Binding a strand edge and its neighbouring helix on FadM

An exposed β-strand offers a binder backbone hydrogen bonds, but these say little about which side chains belong around them. On the long-chain acyl-CoA thioesterase FadM from Actinomycetes, such a strand carries acidic, basic and hydrophobic groups and lies beside an equally mixed helix, so a binder must accommodate charge and nonpolar surface together. The structures and outcomes below all come from computation and remain unverified by experiment.

The target sequence is: MADPFRVRVTVRGYELDTQGHLNQAVYLQYGEHARWECLRAAGIRQDRLIAGGVGPVALEVTLRYLRELRGGDEVDVSCEFRWGEGKTFQIVQDLTRPDGTQVATITGVGGLLDLATRRLVPDPRERFRELATDPAPMNL

The starting minibinder, of 72 residues, is: SNNAADTSILDIEVRIRYIDGKYIVDIEFPNGGKVFLELSKKGLIVKMDPNVNRKFSRKYVRLFVAYVKSFQ

Computed backbone of the complex, before any changes:
Amino acid sequence: MADPFRVRVTVRGYELDTQGHLNQAVYLQYGEHARWECLRAAGIRQDRLIAGGVGPVALEVTLRYLRELRGGDEVDVSCEFRWGEGKTFQIVQDLTRPDGTQVATITGVGGLLDLATRRLVPDPRERFRELATDPAPMNL
Amino acid sequence: SNNAADTSILDIEVRIRYIDGKYIVDIEFPNGGKVFLELSKKGLIVKMDPNVNRKFSRKYVRLFVAYVKSFQ
Repeated sequence: MADPFRVRVTVRGYELDTQGHLNQAVYLQYGEHARWECLRAAGIRQDRLIAGGVGPVALEVTLRYLRELRGGDEVDVSCEFRWGEGKTFQIVQDLTRPDGTQVATITGVGGLLDLATRRLVPDPRERFRELATDPAPMNL
Repeated sequence: SNNAADTSILDIEVRIRYIDGKYIVDIEFPNGGKVFLELSKKGLIVKMDPNVNRKFSRKYVRLFVAYVKSFQ
């Protein structure tokens, strides 16, 4: 059974609000970081996307904020791509402390934009397969 | 205070959708409070629910406006 791709982030002091808690919107930025790291792990760097004439886009993002994080806290951010048959796909992310405590979830609906036409690619999974050197991190 | 910080569950849900060149932001709080925002492509507030308690929602409105502006 395969575990989803994960990255670990340590909360930085400049990311905190005046009460010493991680700013709520920064949770979404941690999600974005993990998504890009997942693409890198598949061998898909930004320059390879540009050379391929495509770019990923977020169509919907839902954050469920459960628990606060403080400066110096470590959090694991998962990234699981879930493929359908159309031009959109799902991304499911869990934010957990090292002890397994869930602090947030992020679910998204994404697409792959053709940079010349500004339209969504009809089969993003297949286009990602053409770009990737390792399909496993993205469940390709 | 053994579990005080770790036992709190906030259960705040934020949904951000990009539709027809606009961002639709829905924030739902566990006590029944809701915030609806419609933001322009550049992150400017076009519409906001006038019934929202300003103190309760102001922090989250500012944060998610800033988040949308970071897409620029």

The binder's first strand, from D11 to Y18, pairs with the target backbone at Y65, L63, V61 and L59, while its helix rests against target N23, Q24, A25, L28 and Q29. Each variant is built from and compared with the best design so far, called the baseline.

The first design makes the edit R17→N in the pairing strand, where the arginine lies against target E60. If tested, it should come out behind the baseline. The variant has no reliably predicted placement on the target. A long, positive side chain may suit this acidic neighbour better than a short, neutral one.

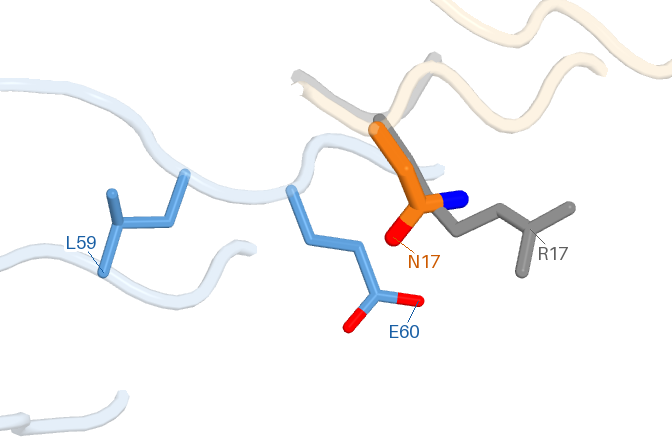
Binder edit R17→N beside target L59 and E60, with the old side chain in gray, the new one in orange and target residues in blue. The close-ups each come from a single predicted structure, whose polar contacts are dashed; the description keeps to bonds found in a majority of the models.

The next design combines L10→V and Y60→L. Binder L10, in the loop before the strand, contacts target Y65, L66 and E68 and shares a backbone hydrogen bond with L66, while the helical Y60 rests on target Q24. The pair is predicted to improve binding greatly, and both edits are carried forward. V10 only grazes target Y65 and L66, but L60 still meets Q24, which now also touches binder F56 and hydrogen-bonds to binder K59. The smaller leucine may let the helix settle more closely, although neither edit can be credited alone.

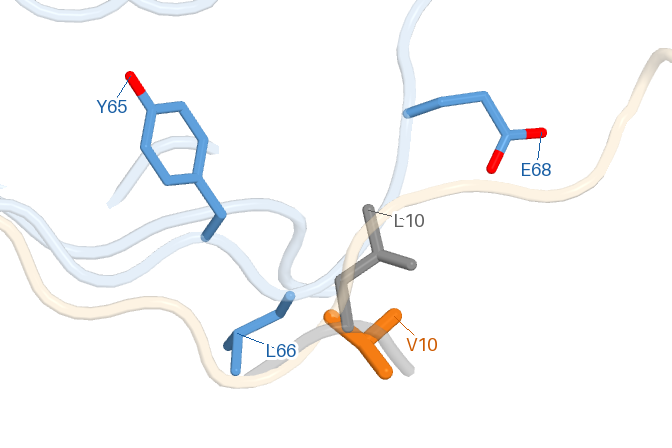
Binder edit L10→V with target Y65, L66 and E68.

D6→N, I16→P and K59→R come together. Binder D6 is a loop residue without a lasting contact, I16 pairs with the backbone of target V61, and the helical K59 forms a salt bridge to target D17 besides its bond to Q24. This variant is predicted to bind far worse, and no dependable complex emerges. Proline lacks the amide hydrogen used in strand pairing, making it the natural suspect, though the other edits may contribute.

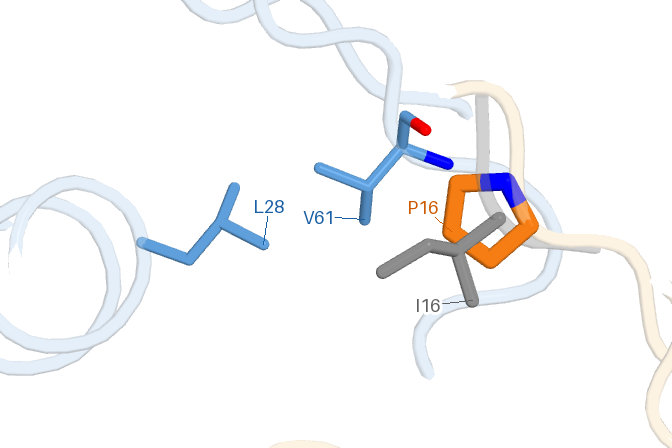
Binder edit I16→P, overlaid on the baseline pose, with target L28 and V61.

F56→I, K59→T and F64→L all alter the binder's helix. F56 touches target Q24, K59 engages D17 and Q24, and F64 lies across target Q24, A25 and L28. In a test, this design should fall far behind the baseline. I56 and T59 make no persistent contact, and L64 merely brushes target L28. The shorter side chains seem unable to span the gap to the target, but their separate costs are unknown.

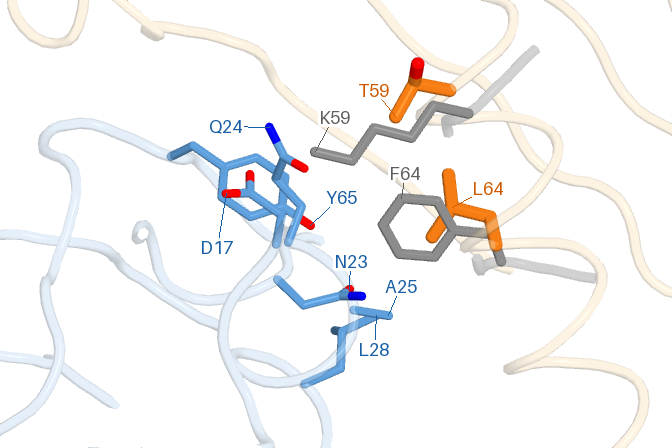
Binder edits F64→L and K59→T with target D17, N23, Q24, A25, L28 and Y65.

Another design joins R15→I and I16→A in the strand with F64→Y in the helix. The original residues meet, respectively, target E60, the backbone of V61, and the surface formed by Q24, A25 and L28. These edits are expected to impair binding severely. No trustworthy arrangement is obtained, so contacts cannot identify the cause. A lost positive charge, alanine's weaker preference for strands and a hydroxyl on a nonpolar patch are all plausible liabilities.

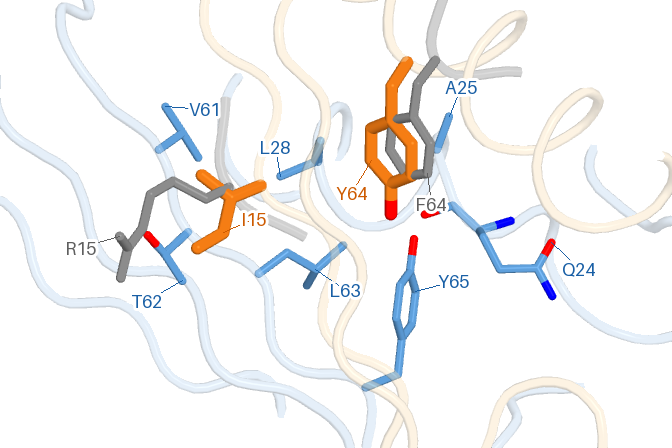
Binder edits F64→Y and R15→I, overlaid on the baseline pose, near target Q24, A25, L28, V61, T62, L63 and Y65.

L37→V shortens a residue in the binder's third strand that has no sustained contact with FadM. The variant is expected to bind far better, and it becomes the baseline. V37 also stays out of the interface. Elsewhere, binder E13 now lies against target R64 and takes over the salt bridge from binder D11, while F56 and F64 lose touch with target Q24. Valine favors strands and may adjust the binder's own packing, but the contacts do not explain so large a gain.

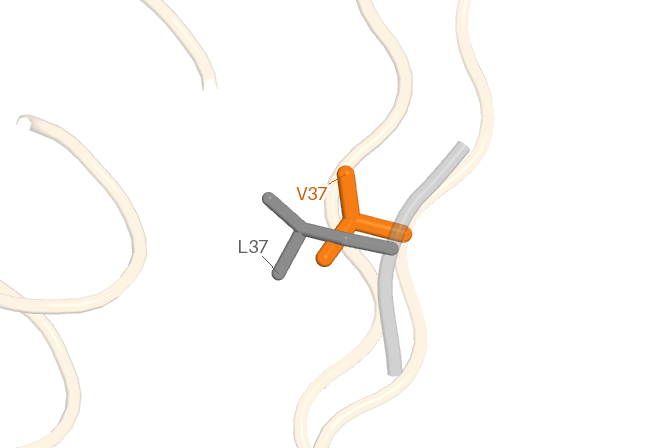
Binder edit L37→V, with no target residue near enough to be drawn.

E13→Q removes the charge from that strand glutamate, which touches target T62 as well as R64. If tested, it should trail the baseline. Q13 retains T62 but leaves R64 altogether, and the salt bridge reverts to binder D11, while F64 regains target Q24. The cost plausibly lies in losing R64 from position 13, although this edit cannot separate charge from packing.

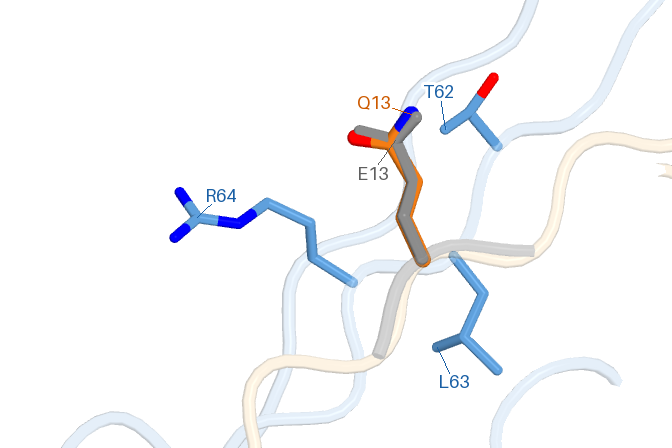
Binder edit E13→Q with target T62, L63 and R64.

Y18→F removes a hydroxyl at the end of the binder's pairing strand, where the backbone bonds to target L59. It makes little difference to predicted binding, and the baseline stands. F18 preserves the same bond, suggesting that the hydroxyl adds little.

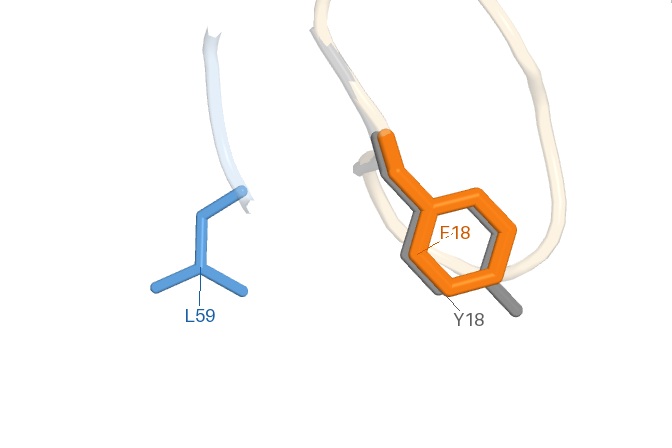
Binder edit Y18→F with target L59.

I16→M and R17→M replace the strand residues that pair with target V61 and lie against E60. The double variant is predicted to bind worse. M16 keeps the backbone bond and adds packing against target L28 and V61, and M17 still touches E60. In the binder's helix, F64 trades target A25 for Y65 and F71 reaches target A58 and V61, while binder L63 and Y67 lose target N23 and Q29, respectively. M16 may displace the helix, or the missing charge near E60 may matter. Either way, new contacts need not mean a better design.

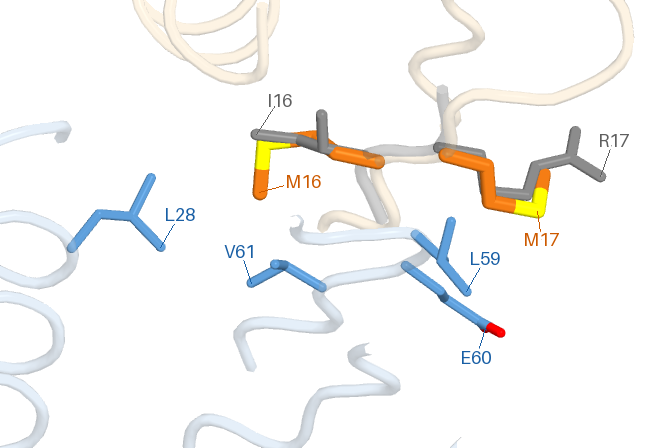
Binder edits I16→M and R17→M with target L28, L59, E60 and V61.

E13→M puts a nonpolar chain in place of the glutamate that contacts target T62 and forms the salt bridge to R64. In a test it should come out level with the baseline, which is retained. M13 lies against both target residues, while binder R15 gains a hydrogen bond to T62 but approaches the like charge of R64. Set beside the glutamine variant, this suggests that packing against R64 matters more than the salt bridge itself.

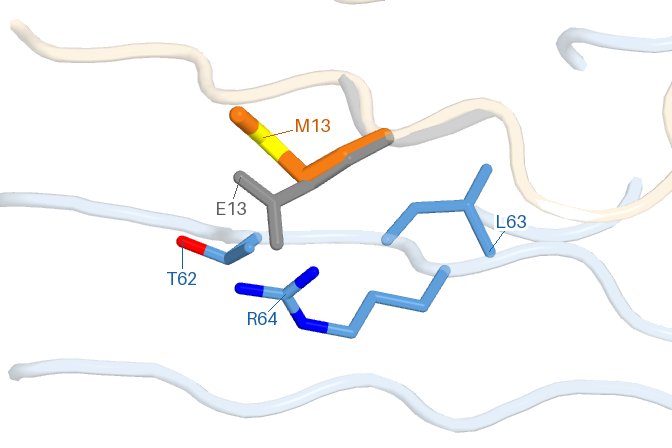
Binder edit E13→M with target T62, L63 and R64.

The following design pairs E13→Q, at the same position beside target T62 and R64, with Y67→W, where the helical tyrosine rests on target L28 and Q29. Together they are expected to weaken binding greatly. Q13 again cedes R64 to binder D11, W67 keeps L28 but loses Q29, and binder F64 reaches target Y65. Because the glutamine alone costs less, the bulky indole likely adds a penalty of its own.

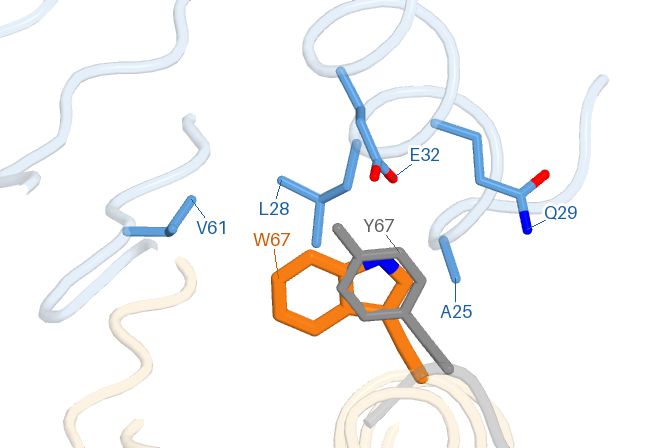
Binder edit Y67→W with target A25, L28, Q29, E32 and V61.

A4→S in the binder's opening loop and S57→A in its helix change residues without stable target contacts, and the accompanying F64→H changes the ring on target A25 and L28. The variant is predicted to bind far worse. S4 and A57 remain uninvolved, whereas H64 leaves its patch to touch and hydrogen-bond with target Y65. A polar ring is probably a poor substitute on this hydrophobic surface, though the edit is not isolated.

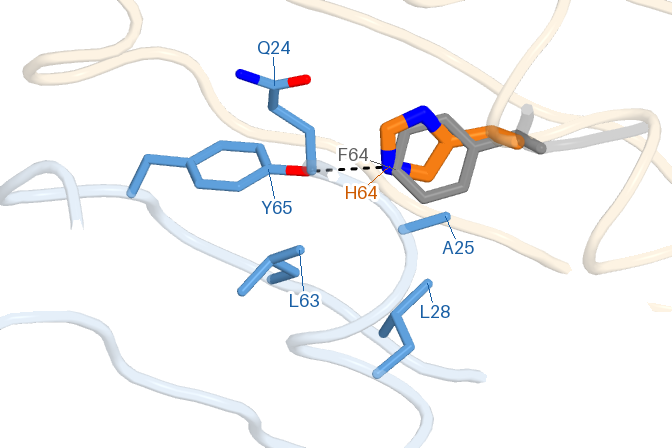
Binder edit F64→H with target Q24, A25, L28, L63 and Y65.

I9→E, R15→V and I16→V span the loop and strand. Binder I9 nestles among target Q24, Y27, Y65 and E68, R15 forms a salt bridge to E60, and I16 pairs with V61. If tested, this design should rank below the baseline. E9 loses that packing and sits near the negative E68. V15 touches target E60 and T62 without a salt bridge, V16 keeps its backbone bond, and the helix contacts around Q24 rearrange. Poorer charge matching and lost loop packing are reasonable explanations.

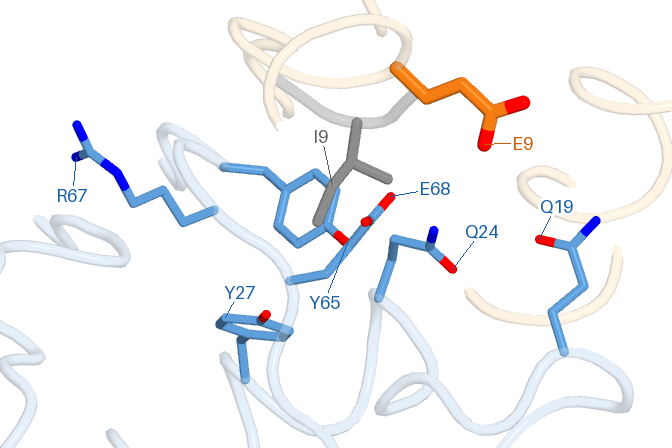
Binder edit I9→E with target Q19, Q24, Y27, Y65, R67 and E68.

V14→A and I16→V trim strand residues paired with target L63 and V61, while F71→N replaces a helix residue that skims target E32. The combination is predicted to impair binding substantially. The backbone bonds and the faint E32 contact survive, but binder E13 loses target R64 and F64 loses target A25. Smaller or more polar side chains may support the strand and helix less well, even with the pairing intact.

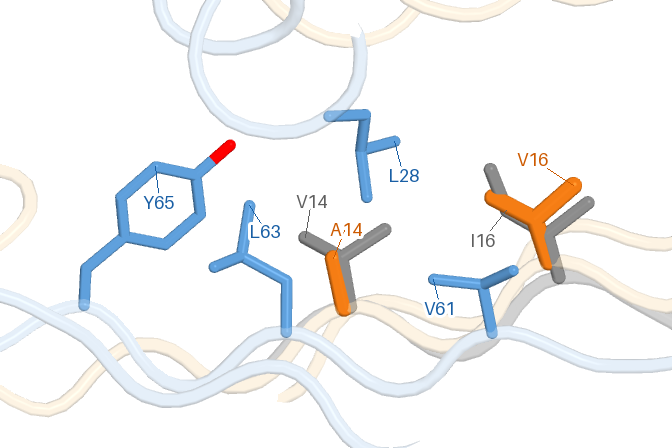
Binder edits V14→A and I16→V with target L28, V61, L63 and Y65.

D11→G and Y18→F alter the ends of the strand, paired with target Y65 and L59, and F71→L alters the helix beside target E32. This variant is expected to bind better, and all three edits enter the baseline. Each new residue keeps its predecessor's contacts, which therefore leave the gain unexplained. Since Y18→F alone is about neutral, the benefit more likely involves G11, L71 or the combination.

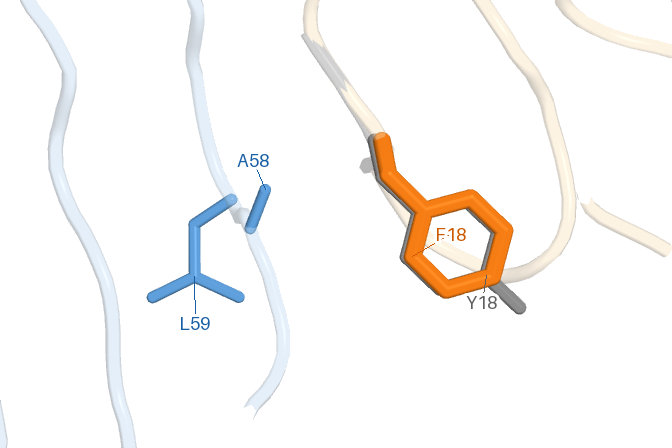
Binder edit Y18→F with target A58 and L59.

L63→E introduces a charge into the binder's helix where leucine touches target N23 and Q24. If tested, it should roughly match the baseline, and it is not kept. E63 still touches N23 and hydrogen-bonds to the Q24 backbone, but lies near the negative target D17. Binder F64 and Y67 add contacts to target Q24 and A25, respectively. The gains and the repulsion may cancel.

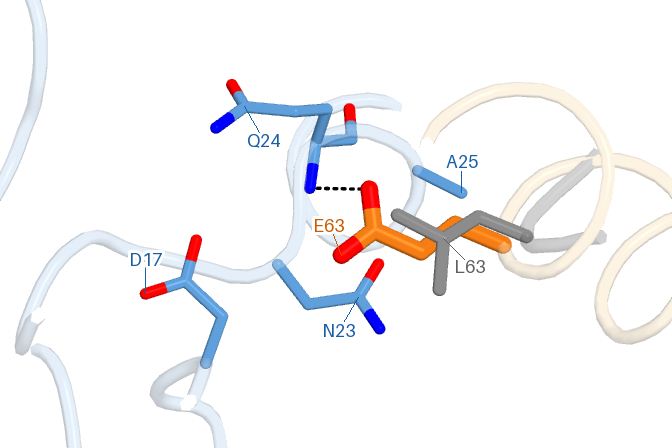
Binder edit L63→E with target D17, N23, Q24 and A25.

D6→S, E13→T and L63→N change the binder's unengaged loop aspartate, its glutamate beside target T62 and R64, and its leucine on target N23 and Q24. They leave predicted binding about the same, so the baseline holds. S6 remains free, T13 lies against R64 without a salt bridge, and N63 hydrogen-bonds to N23 and Q24. This fits the view that position 13 mainly needs contact with R64 and that position 63 tolerates polar groups.

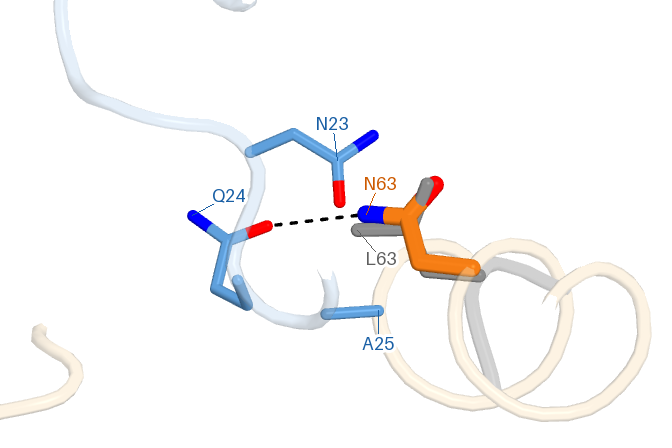
Binder edit L63→N with target N23, Q24 and A25.

The best design overall carries L10→V, D11→G, Y18→F, L37→V, Y60→L and F71→L. It is predicted to bind far better than the start, with a confidently modelled interface.

Its sequence is: SNNAADTSIVGIEVRIRFIDGKYIVDIEFPNGGKVFVELSKKGLIVKMDPNVNRKFSRKLVRLFVAYVKSLQ

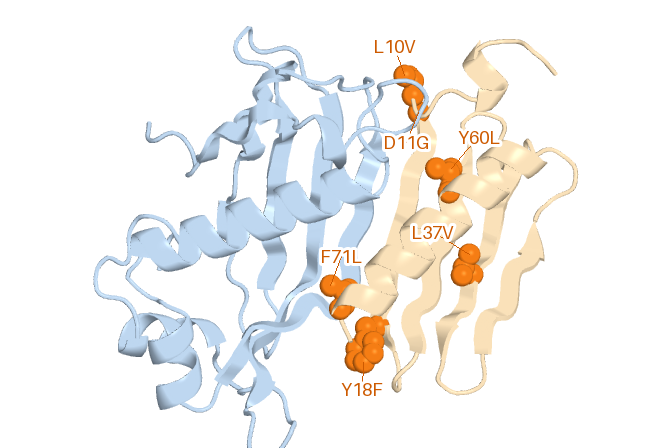
The whole final complex, with the target in pale blue, the binder in pale orange and side chains that differ from the start as orange spheres.

The predictions favor a binder whose strand pairs with target L59, V61, L63 and Y65. Along that strand they favor branched hydrophobic residues, V14 and I16, arginines at 15 and 17 beside target E60, and a side chain at 13 that lies against target R64, whether charged or not. Either tyrosine or phenylalanine serves at 18, and the hydrophobic I9 extends the interface toward target Y27 and Y65. Away from the interface, valine is strongly preferred to leucine at 37.

On the binder's helix, the favored arrangement places K59 by target D17, L60 on Q24, F64 on A25 and L28, and Y67 against L28, Q29 and E32, while position 63 accepts leucine or a hydrogen-bonding group. Although much of the evidence comes from combined edits, the predictions argue against proline at 16, smaller side chains at 14 and 16, an acid at 9, loss of the positive charges near target E60, a smaller or more polar residue at 64, and tryptophan at 67.